Interviewer: The target is a ubiquitin-like domain-containing protein from Solanaceae: MNLVIQILTGTLFHIRVAKDTSVADLKKEISNQEKLPENRLILMLDTGNGDSIMLNDDEISLVEYGVKDGSHFYLFFKLPDNNNNNNSNNGDGDGVSFVNPETPVSQGDSVAK

The starting nanobody, numbered sequentially along its chain, is: DVQLVESGGGLVQPGGSLRLSCAASGFTSSIDKMGWFRQAPGKEREFIGAIIWSINRRFYAVSVKGRFTISRDNSKNTLYLQMNSLRPEDTAVYYCAADDGRVFGVGEMKYWGQGTLVTVSS

Predicted complex (target, then binder):
């Protein structure tokens, strides 16, 4: 299957996967091809009319989520995990993210330029 | 001081409907995404859905697609969750969440409300 992956800041790329590819396998292929952090990827399948669904079970196959040849995804990123005891979570939206690092992986005061 | 206040929870029969509201105050100009999460007793918190209004897109968990609808008012600081065809497994505390980052972490939110209880029971 040829898939279209879009990062909302404008980057768009294509990725080719087998029909039996899982969500985890797709995240690995995206990481390898685009050099993105595999453990931070959030995939949202575009279902039309401005709606998308989250592929939140890494072990489910893409076809079971309804992915087809030419399917379009939005790619989002989790905040980096903090291995301290008062931060970070499993990435399923549990708890409050306090990650406001001065050297964020993708945000912080550097965004203000 | 961002504050999120949920309302509209209560007891409803299976097959019924409820509409939850979430009013945000404080950092209204910096909030770009708002969403709903739920936590049933003894379970992990579950993503329900979110909207990123700068791109006008709604995102849903598969478990609620077609039954729940996220919307907002024109003020952009009140989020609604219309819940239809409610089932006993929808019983949970429902949390509103918001964040000022539009590109990152739809499933991760900086600001959280205290929750509103929804009970679906005959």
């Amino acid at each position: 299957m040829n898939l279209v992956i879009q990062i909302l800041t404008g980057t768009l790329f294509h990725i080719r996967v087998a029909k039996d590819t899982s969500v985890a396998d797709l995240k690995k292929e995206i990481s390898n091809q685009e050099k993105l952090p595999e453990n931070r990827l959030i995939l949202m399948l575009d279902t039309g009319n401005g709606d998308s669904i989250m592929l939140n079970d890494d072990e489910i196959s893409l076809v079971e989520y309804g992915v087809k040849d030419g399917s379009h995804f939005y790619l989002f990123f989790k905040l980096p995990d903090n291995n301290n005891n008062n931060n970070s979570n499993n990435g399923d939206g549990d708890g409050v993210s306090f990650v406001n690092p001065e050297t964020p992986v993708s945000q912080g005061d550097s965004v203000a330029k | 001081d961002v504050q999120l206040v949920e309302s509209g929870g209560g007891l409803v029969q299976p097959g019924g409907s409820l509409r939850l509201s979430c009013a945000a105050s404080g950092f209204t100009s910096s909030i770009d995404k708002m969403g709903w999460f739920r936590q049933a007793p003894g379970k992990e918190r579950e993503f329900i859905g979110a909207i990123i209004w700068s791109i006008n897109r709604r995102f849903y968990a598969v478990s609620v697609k077609g039954r729940f609808t996220i919307s907002r008012d024109n003020s952009k600081n009140t989020l609604y969750l219309q819940m239809n065809s409610l089932r006993p497994e929808d019983t949970a505390v429902y949390y509103c969440a918001a964040d000022d980052g539009r590109v990152f972490g739809v499933g991760e939110m900086k600001y959280w409300g205290q929750g509103t209880l929804v009970t679906v029971s005959s």

Designer: All structures and outcomes here are computed predictions, untested by experiment.

Interviewer: What does F59L, in the binder's CDR2, do?

Designer: It is predicted to impair binding. Binder F59 rests against target M44, S52 and F76, whereas the leucine variant has no reliable pose. Leucine is still hydrophobic, so this patch may need a broad, flat ring.

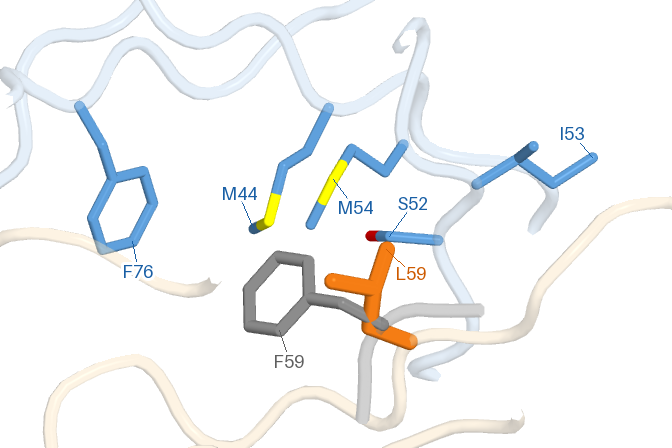
F59L near target M44, S52 and F76, with the old side chain gray, the new one orange and target residues blue. These views use one predicted model apiece and draw its polar contacts as dashes; some don't hold up in repeat predictions, and the text doesn't count them.

Interviewer: And R57E, in the same loop?

Designer: That variant is predicted to bind far worse. Binder R57 lies against target G50 and Y74 and hydrogen-bonds to the tyrosine. Glutamate leaves the binder's placement uncertain, perhaps because it brings negative charge near target D46 and D51.

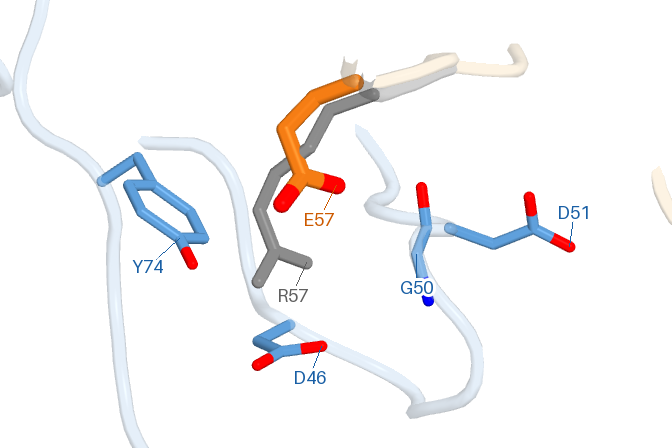
R57E laid onto the earlier pose, with target D46, G50, D51 and Y74.

Interviewer: What about R57W?

Designer: It is a far poorer predicted binder, with no dependable pose. Tryptophan could in principle stack on target Y74, but a rigid, neutral ring apparently cannot replace arginine's flexible stem and charged tip.

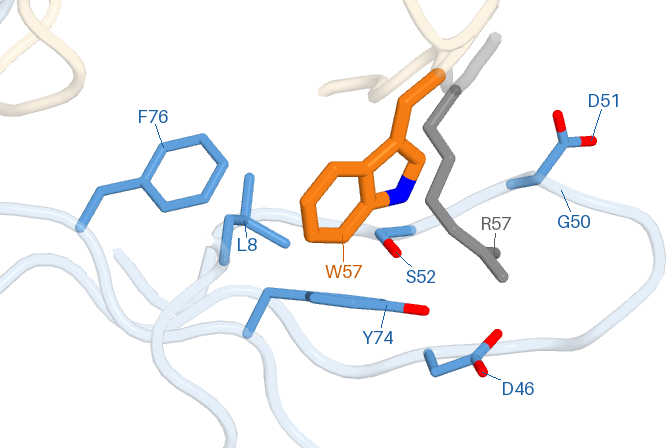
R57W laid onto the earlier pose, with target G50, Y74 and F76.

Interviewer: How does E108F, in CDR3, fare?

Designer: Predicted binding is about the same. Binder E108 leans on target L79, while phenylalanine finds no lasting partner and the pose shifts. Extra hydrophobic surface seems to offer little without somewhere to settle, and glutamate stays.

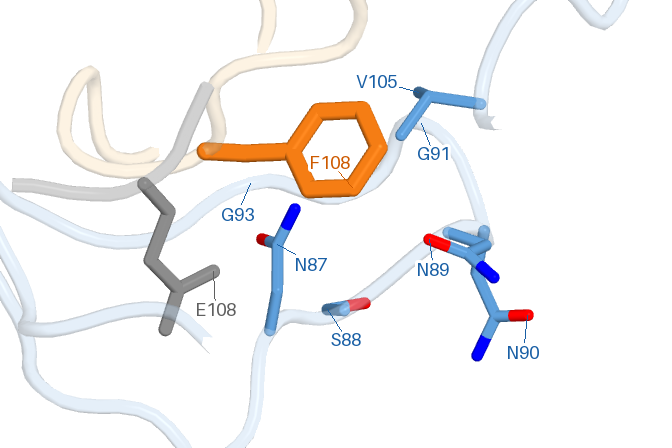
E108F with the old binder laid onto the new pose, near target N87, S88 and N89.

Interviewer: What happens with R57K?

Designer: It is predicted to bind far worse, and its placement is unreliable. Lysine keeps the positive charge, so charge alone seems insufficient. The fit against target G50 and Y74 probably depends on arginine's flat guanidinium group, with its several hydrogen-bond donors.

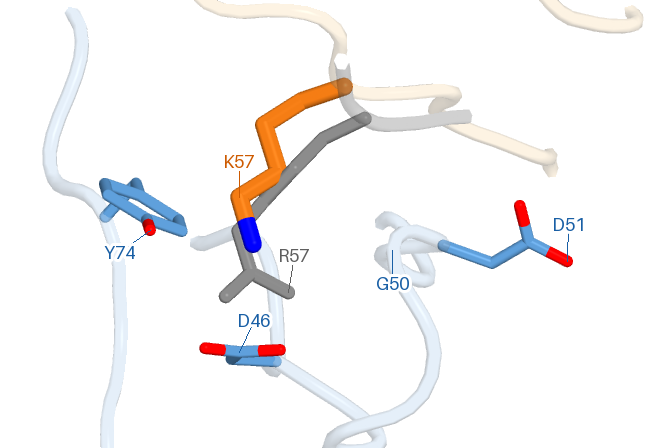
R57K beside target D46, G50, D51 and Y74.

Interviewer: And the pair R57K/G107N?

Designer: Together they are predicted to impair binding relative to the best design so far, still the start. Binder G107 has no steady contact to lose, while the arginine that meets target Y74 is again removed. The drop is smaller than with R57K alone, so asparagine may compensate somewhat, but without a trustworthy pose the contacts cannot say how.

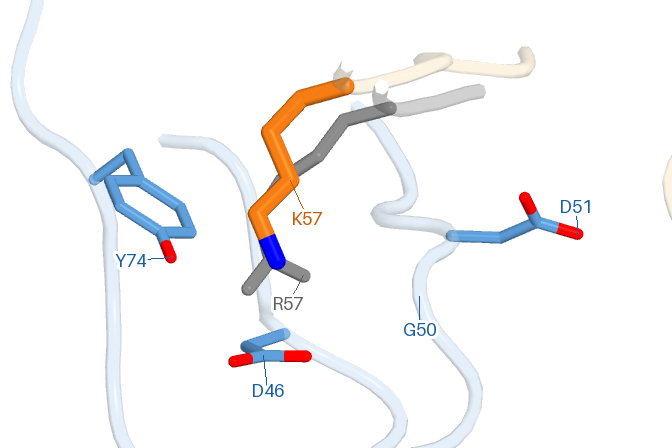
The R57K swap of this pair, with target D46, G50, D51 and Y74.

Interviewer: What does F59D give?

Designer: A far poorer predicted binder, with no convincing pose. A short, charged side chain replaces the ring against target M44, S52 and F76. Aspartate is costly to bury, which may explain why it fares worse than leucine on this largely nonpolar patch.

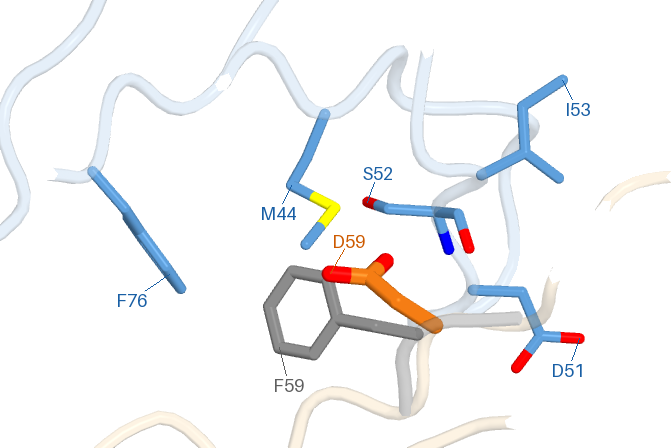
F59D laid onto the earlier pose, with target M44, S52 and F76.

Interviewer: How about G105N, in CDR3?

Designer: It is predicted to bind about as well, so glycine stays. Binder G105 makes a backbone-to-backbone hydrogen bond with target F77. Asparagine touches target F77 and K78 and hydrogen-bonds to their backbones, apparently an even trade.

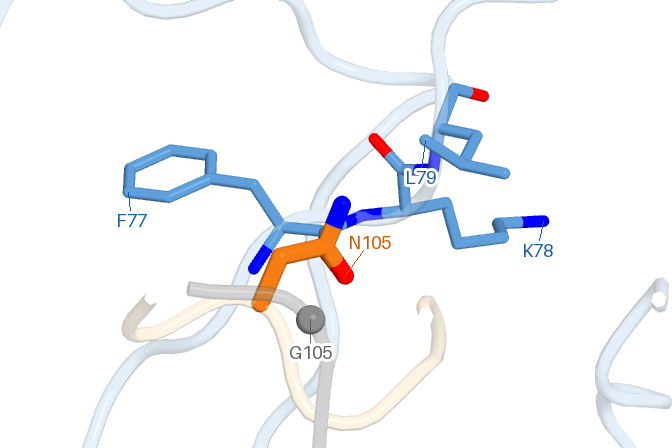
G105N with the old binder laid onto the new pose, beside target F77, K78 and L79.

Interviewer: And G107F?

Designer: This swap is predicted to improve binding. Where glycine has no stable contact, phenylalanine nestles against target M44, M54 and F98. Flexible methionines mould well around aromatic rings, so burying this surface plausibly explains the gain. The G107F variant becomes the best design so far.

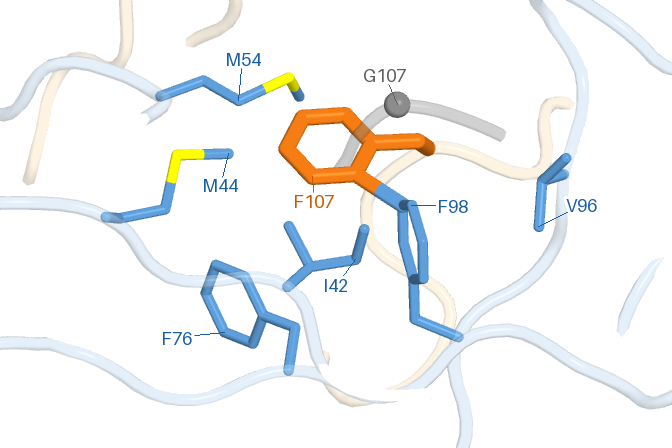
G107F among target M44, M54, F76 and F98.

Interviewer: On that background, what does F104P do?

Designer: It leaves predicted binding essentially unchanged and is not kept. Binder F104, also in CDR3, sits against target T9 and N100. Proline holds no steady contact and the pose moves, suggesting that the ring adds little against those polar residues.

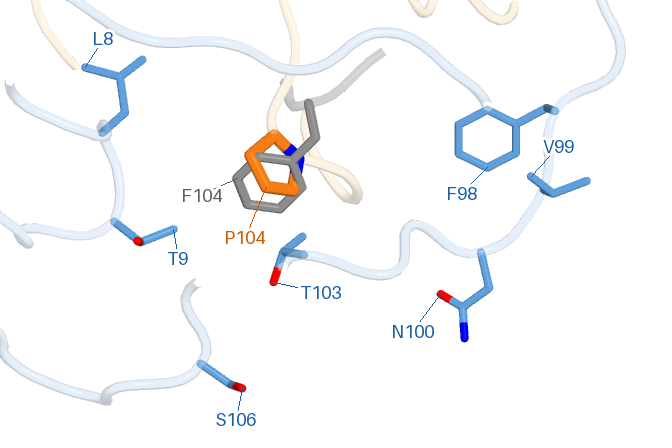
F104P near target L8, T9 and N100.

Interviewer: What about F107R?

Designer: It is predicted to bind worse. The ring's contacts with target M44, M54 and F98 disappear, the binder shifts, and arginine finds no regular partner. A charged group probably suits that greasy patch poorly, so phenylalanine stays.

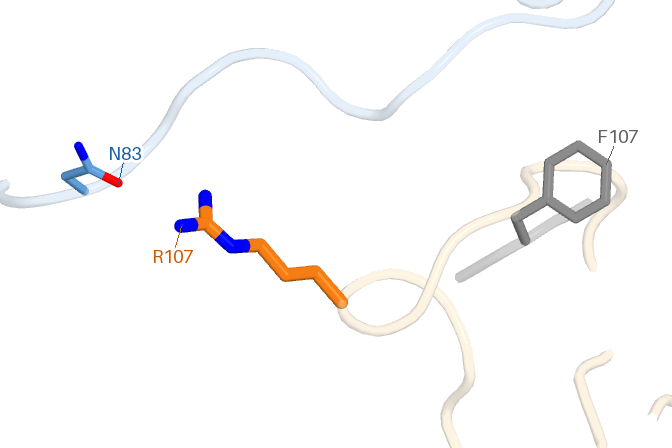
F107R with the old binder laid onto the new pose, near target N83.

Interviewer: How does F104M compare?

Designer: It is a similar predicted binder and is set aside. In a shifted pose, methionine meets target L8 instead of T9 and N100. Binder F107 loses target M44 and F98, while binder V106 picks up that same M44, so gains and losses may cancel.

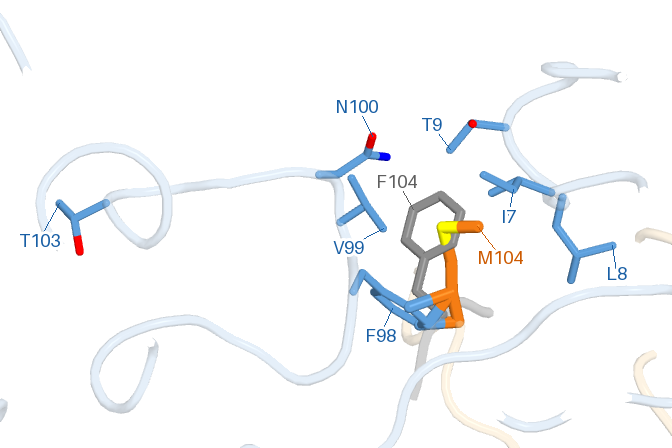
F104M near target L8, T9, F98 and N100.

Interviewer: And F104Y?

Designer: Predicted binding again holds level, and the swap is dropped. With its added hydroxyl, the ring gives up target T9 and N100 and only grazes target F98 and V99. Binder F107 also loses target M44. Binder position 104 seems tolerant of quite different side chains.

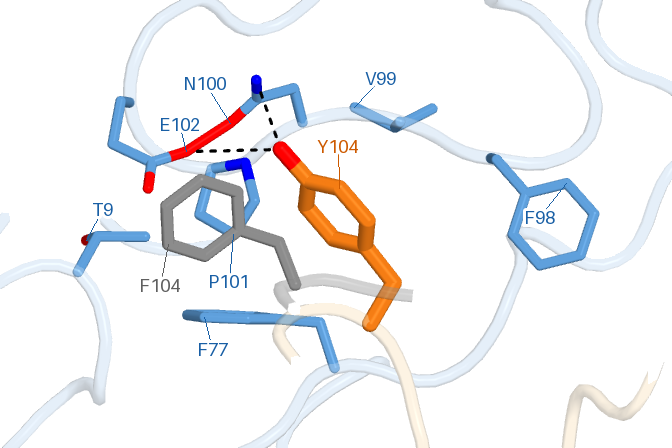
F104Y near target T9, F98, V99 and N100.

Interviewer: What does R57W do with G107F present?

Designer: It is predicted to impair binding severely, leaving no reliable pose. Here binder R57 forms a salt bridge with target D46 as well as meeting target G50 and Y74. Tryptophan cannot form that bridge, and the added CDR3 ring apparently cannot cover the loss.

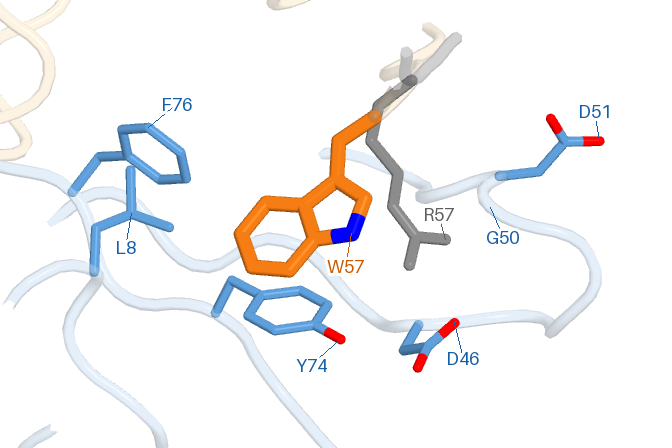
R57W beside target D46, G50 and Y74.

Interviewer: What comes of M109F, in CDR3?

Designer: It is predicted to bind far better and joins G107F in the best design so far. Methionine has no steady target contact and phenylalanine merely brushes target F98, which hardly explains the gain. However, the pose shifts: binder G105 and F107 gain backbone hydrogen bonds with target F77, and binder V106 reaches target L79, though binder F59 loses target Y74. The ring may act indirectly, settling CDR3 along the target's strand.

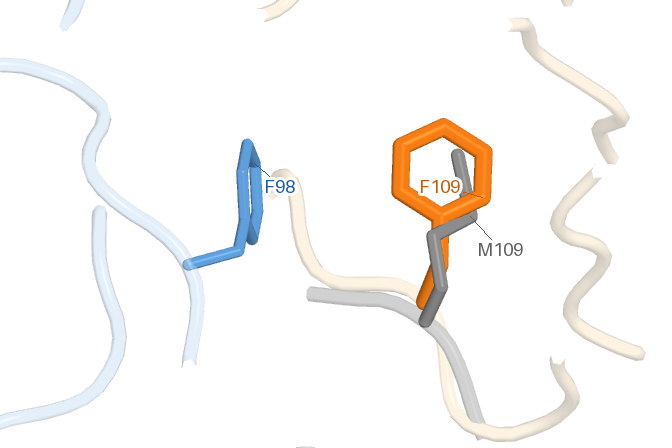
M109F with the old binder laid onto the new pose, beside target F98.

Interviewer: And the trial with V103N/F104P?

Designer: The pair makes a better predicted binder, and both swaps are kept. Binder residue 103 has no persistent target contact before or after. Binder F104 rests on target L8 in this background, whereas proline only skims target L8, T9 and F76. The pose adjusts, and binder F59 regains target Y74. Proline restricts the backbone and may help shape the loop, but F104P alone is neutral on the earlier background, so neither swap can take sole credit.

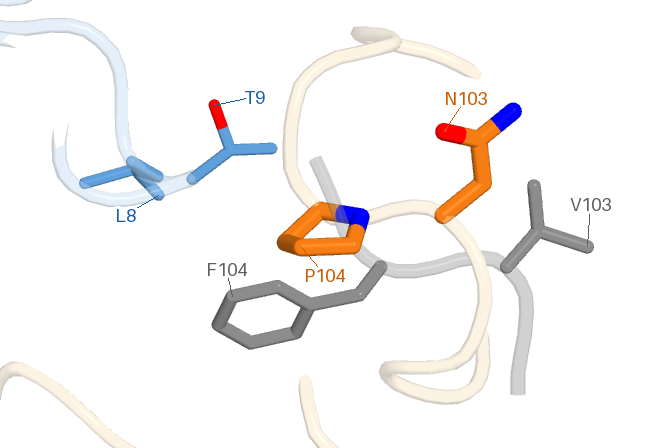
V103N/F104P near target L8 and T9.

Interviewer: Which design is best overall?

Designer: The V103N/F104P/G107F/M109F variant, which has a confidently modelled interface and is predicted to bind far better than the start: DVQLVESGGGLVQPGGSLRLSCAASGFTSSIDKMGWFRQAPGKEREFIGAIIWSINRRFYAVSVKGRFTISRDNSKNTLYLQMNSLRPEDTAVYYCAADDGRNPGVFEFKYWGQGTLVTVSS

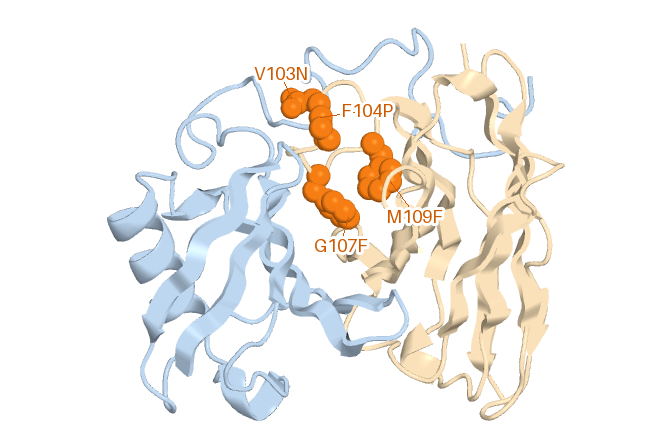
The whole final complex, with the target pale blue, the binder pale orange and side chains that differ from the start as orange spheres.

Interviewer: What does this target want from a binder?

Designer: The predictions favor backbone pairing along two stretches of the target, with hydrophobic side chains covering the surface between. Binder R58 and Y60 pair with the target backbone across G50, S52 and M54, while binder G105 and F107 pair with target F77. Phenylalanine is preferred at binder positions 59 and 107, where the two rings together cover target I42, M44, M54, Y74 and F76.

They also favor arginine at binder position 57, reaching target D46 and Y74, next to the salt bridge from binder R58 to target D51. In CDR3, F109 and the N103/P104 pair are preferred, probably for their effect on loop shape. The swaps to avoid are those that replace binder R57, even with lysine, trade the ring at binder position 59 for leucine or aspartate, or put arginine at binder position 107.